User: The target is the HEPN domain-containing protein from Poribacteria bacterium.
Target sequence: MMLTWQQWMNKSQASMTAARNSLMAEDLAAAVSRAYFAAFQAVTGILIKRGDKPNPATGNWGHTGTQNQFTVLIRQIRSKQRRLRQARQHFRNLYLARPYADYGDDSIFTTNTVEQLVRQAGQVVSLMQRLIEDGDI
Starting binder, a 68-residue minibinder: SIRAEIEAMTLPQLFLALILAISNLAAAIADEGAKFDSDEDKKENRKKIKDLIEAIKMLIDEIIKQLQ

A model of the two together, with the target as the first chain:
């Protein structure tokens, strides 16, 4: 089933709330996982709003594919270039951390590292919302 | 302090922090070759690069110390 871009953005907001709640509960692996999904879902929403067609079997581009598609997309947006490059870096950091949250021992995380990652996810999600609000997508 | 935080990390925590710092540095270096909107943004990016290099050195030093 294909989700709309609005549904992806809504999922992103829910994931962001879950990430912050997990961090407050000191569940560091859950916080990283939810933070990554928040960013992934927001970027997926932007790609769909742009009119890009995802893999019809999954409704998205997968973890690596979404990273690649976001890189292509930000080259095409004329405004907010520094913030978009920063968001790409933040999304990449979350992507690199994600496997450790999903499959590894959560002792690899410190509270300070996870606070940084959750904050970075919030910045990615906020920027995706602003692209929509400002008509850049 | 950053040094105190690094000295408190375990080896797995140090390697993750290092991976993220290297990722951030690569992105900042790529930005250095790109067009900046202002001289202030260019100076900010060069400060970021300097800070990341220093953090990476501290991470590597601590990793080496713990492997001894």
């Amino acid at each position: 089933m294909m989700l709309t871009w609005q549904q992806w953005m809504n999922k992103s907001q829910a994931s962001m709330t879950a990430a912050r709640n997990s961090l407050m509960a000191e569940d560091l692996a859950a916080a990283v996982s939810r933070a990554y999904f928040a960013a992934f879902q927001a970027v997926t929403g932007i790609l769909i709003k742009r009119g890009d067609k995802p893999n019809p079997a999954t409704g998205n581009w997968g973890h690596t594919g979404t990273q690649n598609q976001f890189t292509v997309l930000i080259r095409q947006i004329r405004s907010k270039q520094r913030r978009l490059r920063q968001a790409r870096q933040h999304f990449r950091n979350l992507y690199l951390a994600r496997p450790y949250a999903d499959y590894g021992d959560d002792s690899i995380f410190t509270t300070n590292t996870v606070e940084q990652l959750v904050r970075q996810a919030g910045q990615v999600v906020s920027l995706m919302q602003r692209l929509i609000e400002d008509g850049d997508i | 302090s950053i040094r105190a935080e690094i000295e408190a990390m375990t080896l797995p925590q140090l390697f993750l922090a290092l991976i993220l710092a290297i990722s951030n540095l690569a992105a900042a270096i790529a930005d250095e070759g790109a067009k900046f909107d202002s001289d202030e943004d260019k100076k900010e990016n060069r400060k970021k690069i300097k800070d990341l290099i220093e953090a990476i050195k501290m991470l590597i030093d601590e990793i080496i110390k713990q492997l001894q």
Everything said here about structure or binding comes from computation; none of it has been measured. Can the variant carrying P12D and I19M out-bind the starting design, which is the running best for now?

Reply: No, it is predicted to fall short, by a plain margin. Both residues sit on the binder's helix 2. Pro12 rests against the target's Ile108, while Ile19 only grazes Leu96 and Tyr100. With both mutations, the prediction no longer settles on a clear placement for either side chain. A likely problem is Asp12, which would put a charge where a greasy residue met Ile108, but the pair was tested together, so the blame can't be divided. The starting design stays the running best.

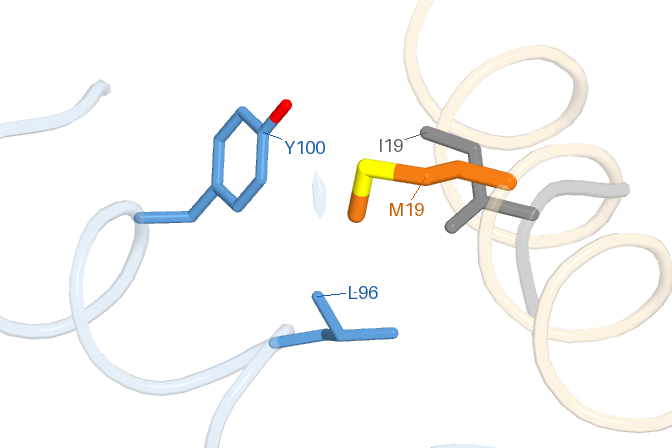
I19M on the binder near target residues Leu96 and Tyr100, with the old side chain in gray, the new one in orange and the target in blue. These views use one predicted model apiece and draw its polar contacts as dashes; the text goes by what most predictions agree on, which may be fewer bonds.

User: Does F36D render the binder less effective at binding the target?

Reply: No, it is predicted to be more effective, and by a large margin. Phe36 lies in the loop between helices 2 and 3 and has no steady contact with the target. Asp36 does little more than brush Gln81, but nearby Asp37 now forms a salt bridge with the target's Arg85, and Leu20 gains packing against Leu96. Ser23 loses its hydrogen bond to Asn93. My inference is that an acidic residue suits a loop facing the target's arginines better than an exposed aromatic ring does. F36D is carried forward.

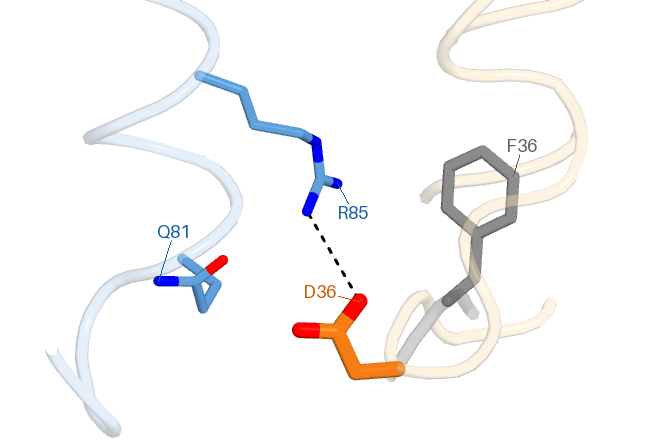
F36D on the binder, with target residues Gln81 and Arg85.

User: I need a binder at least as good as the running best. Does the variant with L16A and L20F clear that bar?

Reply: No, it is predicted to fall well short. In the running best, Leu16 on helix 2 nestles against the target's Ile108 and Phe109, and Leu20, one turn further along, covers Asn93 and Leu96. Neither replacement gets a reliable placement. One mutation removes bulk and the other adds it, so a plausible reading is that both disturb a fitted greasy surface, though the pair doesn't show which matters more. The running best is unchanged.

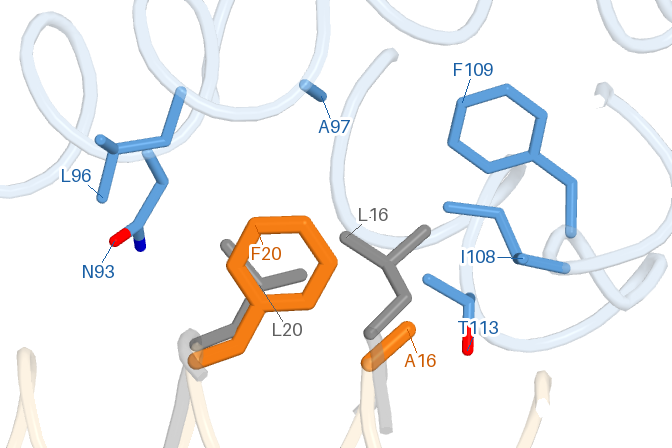
L16A and L20F on the binder, with target residues Asn93, Leu96, Ala97, Ile108, Phe109 and Thr113.

User: What's the likely effect of combining L20I with N24Q?

Reply: Likely a large loss in binding, according to the prediction. Leu20 starts out against Asn93 and Leu96, and Asn24, also on helix 2, hydrogen-bonds to the target's Gln89 and Asn93. After the change, neither side chain is placed dependably. Both swaps are chemically mild: isoleucine is as greasy as leucine, and glutamine keeps asparagine's amide on a longer chain. That suggests shape and reach count here, but not which mutation does the harm. Neither is kept.

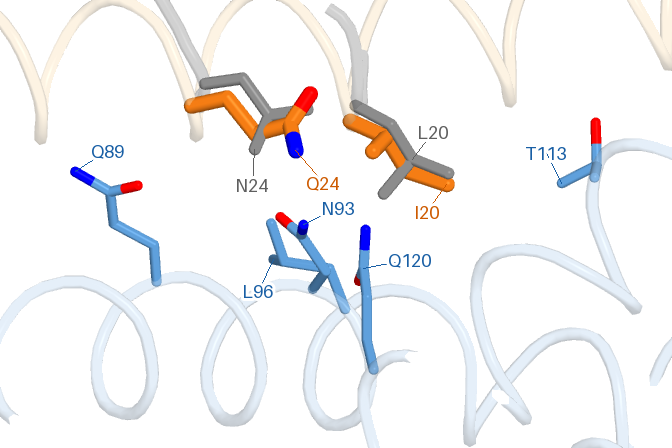
L20I and N24Q on the binder, with target residues Gln89, Asn93, Leu96, Thr113 and Gln120.

User: Should S23T plus D31N be considered a gain-of-binding variant?

Reply: No, it is predicted to lose binding, and heavily. On helix 2, Ser23 hydrogen-bonds to the target's Gln89 through both its backbone and its side chain. Thr23 instead leans on Arg92 and Leu96, with those hydrogen bonds gone. Further along the helix, Asp31's salt bridge with Arg85 becomes an uncharged residue's hydrogen bond to the same arginine. Leu20 also loses its packing against Leu96. Losing a negative charge opposite an arginine probably hurts, but the two mutations can't be separated. The running best stands.

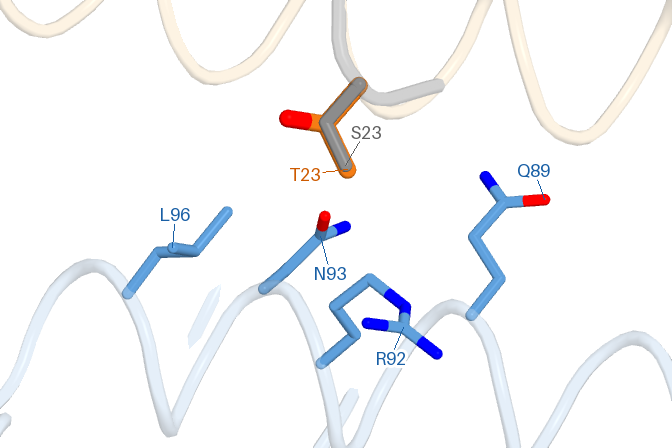
S23T on the binder, with target residues Gln89, Arg92, Asn93 and Leu96.

User: Is D41T something I'd regret ordering, binding-wise?

Reply: Probably; predicted binding gets plainly worse. Asp41 is on helix 3, where it both lies against the target's Arg82 and forms a salt bridge with it. Thr41 still touches Arg82 but has no charge to pair with it. Since this is a single mutation, the lost salt bridge is the natural suspect. Asp41 stays.

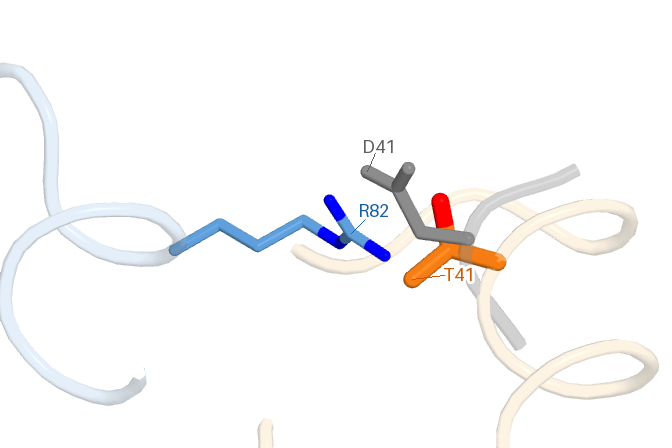
D41T on the binder, with target residue Arg82.

User: Can the L16K variant out-bind the running best?

Reply: No, it is predicted to fall far short. Leu16 is the helix 2 residue that sits against Ile108 and Phe109, and the prediction finds no dependable placement for Lys16. Here the position is tested alone. The likely reason is that lysine brings a positive charge to a spot where the target offers greasy side chains. Leu16 is retained.

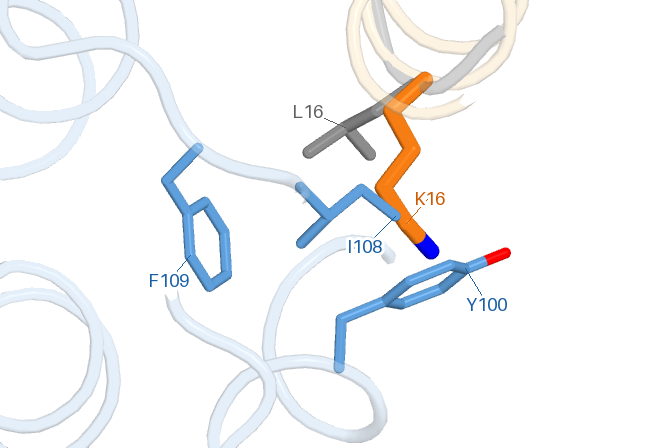
L16K, laid onto the earlier design's pose, with target residues Tyr100, Ile108 and Phe109.

User: Back to the loop. Does D36I render the binder less effective at binding the target?

Reply: Yes, less effective, by a plain predicted margin. Ile36 actually makes fuller contact with the target's Gln81 than Asp36 does, yet Leu20 on helix 2 loses its packing against Leu96. More contact at position 36 therefore doesn't mean stronger predicted binding. As with the original phenylalanine, a greasy side chain appears to suit this loop less well than an acid. Asp36 remains in the running best.

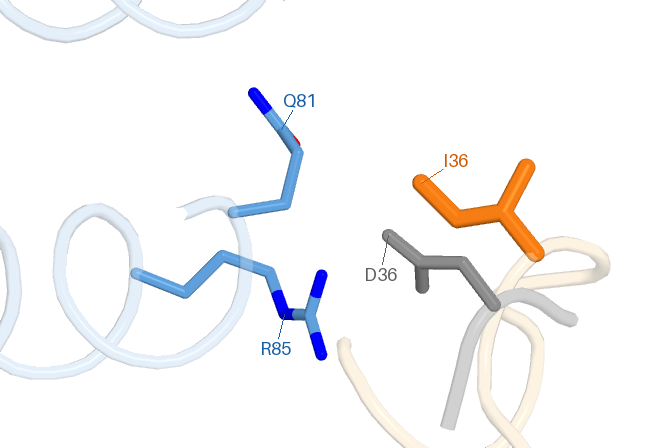
D36I on the binder, with target residues Gln81 and Arg85.

User: I need a binder at least as good as the running best. Does D36E clear that bar?

Reply: Yes, it is predicted to match it, with no real difference. Glu36 grazes Gln81 much as Asp36 does, and Asp31 picks up some packing against Arg85 beside its existing salt bridge. The negative charge is preserved, which probably explains why the longer side chain is tolerated. As a tie, it isn't carried forward, and Asp36 stays.

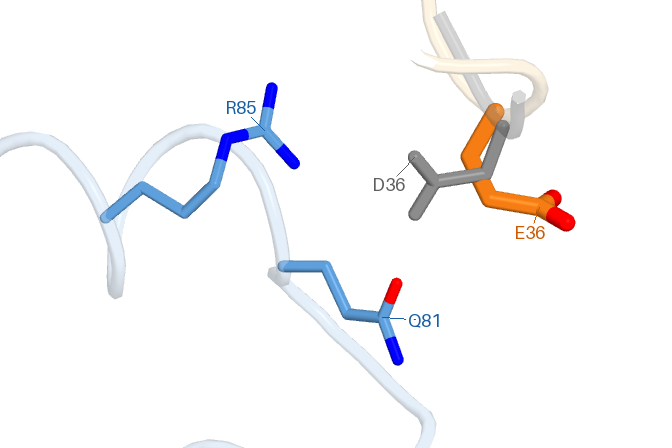
D36E on the binder, with target residues Gln81 and Arg85.

User: What's the likely effect of Q13Y together with D41W?

Reply: Likely a large loss in binding, by the prediction. Gln13, near the start of helix 2, uses its side chain to hydrogen-bond to the backbone of the target's Ser107 and Phe109, and also covers Ile108, Phe109 and Thr110. Asp41 holds Arg82 by a salt bridge. Neither aromatic replacement is placed with any certainty. Both are much bulkier, and Trp41 also gives up the charge, so either could be responsible. Both original residues stay.

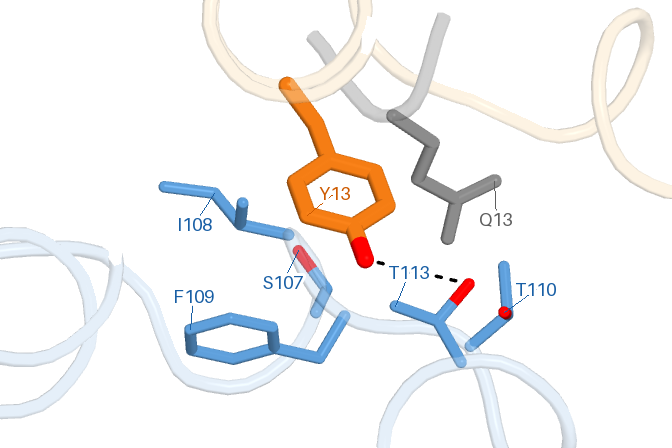
Q13Y on the binder, with target residues Ser107, Ile108, Phe109, Thr110 and Thr113.

User: Should Q13L with L16I be considered a gain-of-binding variant?

Reply: No, it is predicted to lose a great deal of binding. The same Gln13 contacts are at stake, along with Leu16's packing against Ile108 and Phe109, and neither new side chain has a trustworthy placement. Leu13 can't make the side-chain hydrogen bonds that Gln13 makes, which is a reasonable suspicion, but L16I came with it and may contribute. The running best is unchanged.

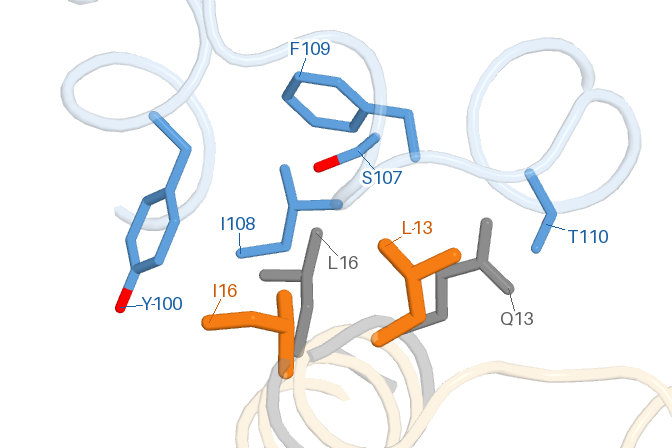
Q13L and L16I, laid onto the earlier design's pose, with target residues Tyr100, Ser107, Ile108, Phe109 and Thr110.

User: Is P12V, on its own, something I'd regret ordering, binding-wise?

Reply: Probably; predicted binding is plainly worse. Val12 keeps its contact with the target's Ile108, but Leu16, one turn along helix 2, loses its own packing there. Valine is greasy too, so lost polarity match isn't the issue; the change seems to be felt through the neighbour. The contacts don't show why. Pro12 stays.

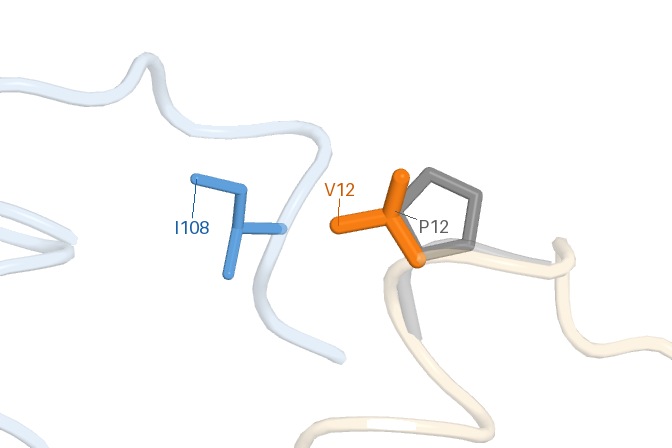
P12V on the binder, with target residue Ile108.

User: Can the variant with Q13R and D37E out-bind the running best?

Reply: No, it is predicted to fall far short. Gln13 stands to lose its hydrogen bonds to the backbone of Ser107 and Phe109, while Asp37, in the loop, has salt bridges with Arg82 and Arg85. Neither replacement settles into a clear placement. Glu37 keeps the negative charge, whereas Arg13 adds a positive one and considerable length, so Q13R is the more drastic change on paper. The test doesn't isolate it, though. Neither mutation is adopted.

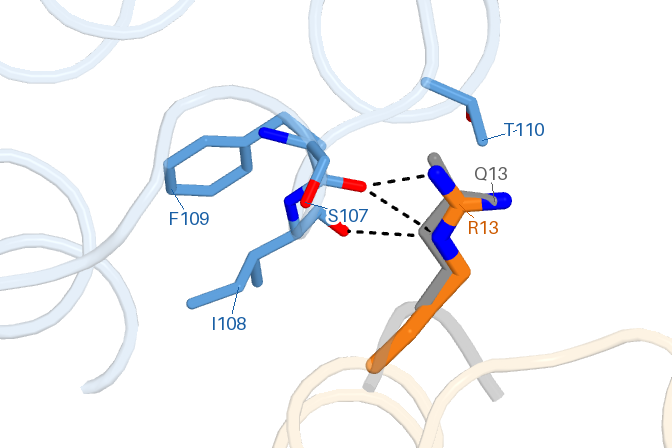
Q13R on the binder, with target residues Ser107, Ile108, Phe109 and Thr110.

User: Does E5Y render the binder less effective at binding the target?

Reply: Yes, less effective, by a plain predicted margin. Glu5 on helix 1 hydrogen-bonds to the target's Asn112. Tyr5 hydrogen-bonds to Thr110 instead and rests against Asn112, so on contacts alone it looks like a fair exchange. They don't explain the loss. Glu5 is kept.

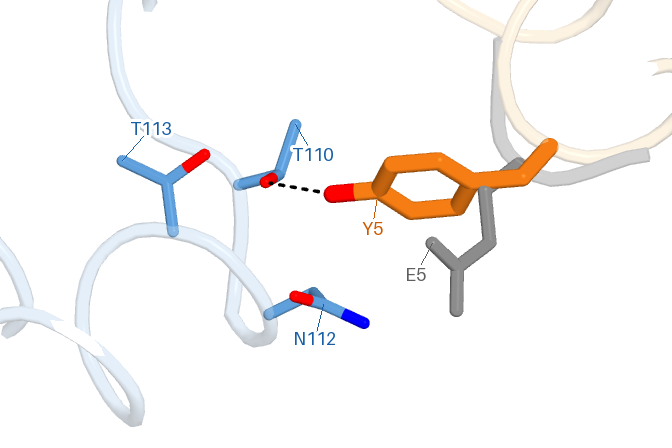
E5Y on the binder, with target residues Thr110, Asn112 and Thr113.

User: I need a binder at least as good as the running best. Does A27G plus E32Q clear that bar?

Reply: Yes, and it is predicted to surpass it plainly. Ala27, on helix 2, sits against the target's Gln89, and Gly27 merely skims it. Position 32, near the end of that helix, has no steady target contact before or after. Elsewhere, Ser23 gains a hydrogen bond to Asn93, while Leu20 loses its packing against Leu96. That mixed ledger doesn't clearly account for the gain, nor say which mutation earns it. Both are carried forward.

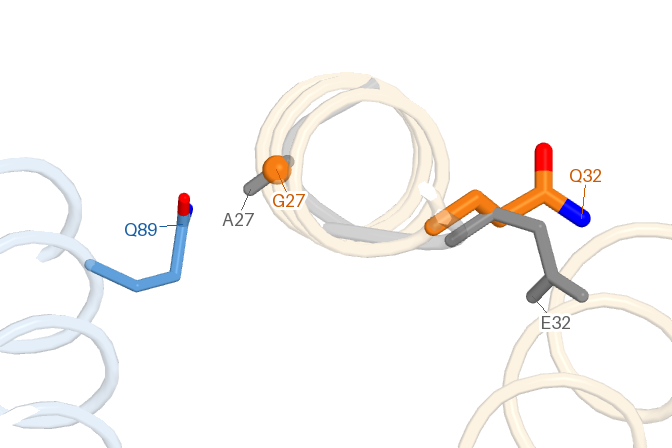
A27G and E32Q on the binder, with target residue Gln89.

User: What's the likely effect of A34S?

Reply: Likely no real change in binding. Ala34 is in the loop after helix 2 and only skirts the target's Arg85; Ser34 does the same. A small side chain replaces another small one at the edge of the interface, which probably explains the tie. Ala34 stays in the running best.

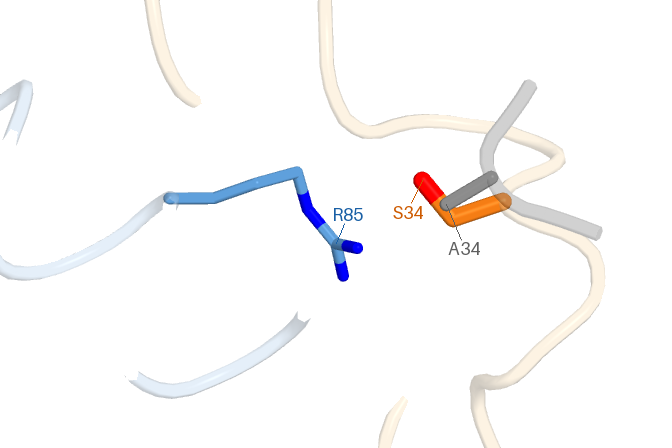
A34S on the binder, with target residue Arg85.

User: Should A17P be considered a gain-of-binding variant?

Reply: Yes, it is predicted to gain binding, by a plain margin. Ala17 is on helix 2 without steady target contact, and Pro17 adds only a light touch on Thr113. The neighbours change more: Leu16 now packs against Ala97 and Thr113 while giving up Ile108, and Ile19 reaches Tyr100 more firmly. Proline usually disfavors the middle of a helix, so this is a surprise; a small shift in the helix might explain it, but that is only an inference. A17P is carried forward.

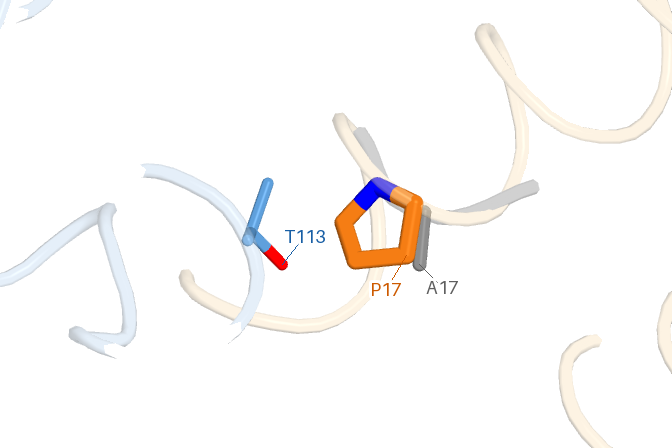
A17P on the binder, with target residue Thr113.

User: Where does that leave the design, and what does this target want from a binder?

Reply: The overall best combines F36D, A27G, E32Q and A17P, and is predicted to bind far better than the starting design.
Final binder: SIRAEIEAMTLPQLFLPLILAISNLAGAIADQGAKDDSDEDKKENRKKIKDLIEAIKMLIDEIIKQLQ

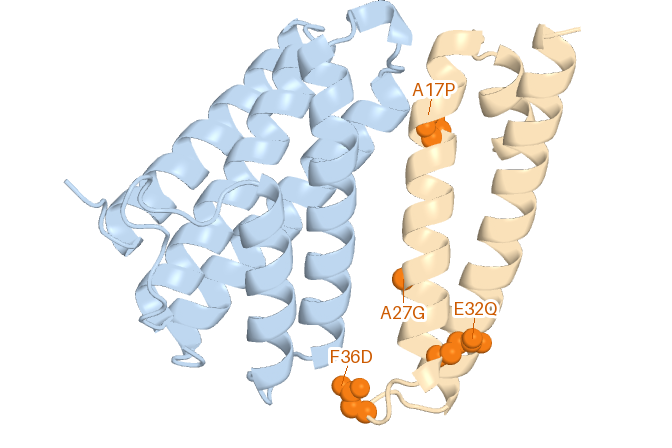
The whole final complex, with the target in pale blue, the binder in pale orange and the side chains that differ from the start as orange spheres.

The predictions favor a greasy stripe along helix 2, facing the target's Leu96, Tyr100, Ile108 and Phe109. Leucine is the safest choice at position 16: lysine alone does great predicted harm, and the alanine and isoleucine variants also fail, though each had a partner mutation. Keep Leu20 too, with the caution that its replacements were only tried in pairs. Pro12 is favored over valine, even though valine keeps the contact.

Among those leucines, polar residues of the right size appear to matter. Gln13 reaches the target's backbone at Ser107 and Phe109, and Ser23 and Asn24 bond with Gln89 and Asn93. Every variant that changes them is predicted to be much worse, but always with a second mutation present.

Toward Arg82 and Arg85, the predictions favor acids. Asp41 has the clearest single-mutation support. At position 36, aspartate and glutamate tie, while phenylalanine and isoleucine do worse. Asp31 and Asp37 fit the same pattern, with less certainty because their changes came in pairs.

Avoid placing a positive charge against the greasy stripe, removing acids that face the arginines, or judging a mutation by contact alone: Ile36 and Tyr5 both touch the target well and still lose predicted binding. The gains from A17P and from A27G with E32Q are worth keeping in this design, but their causes are too unclear to make general rules.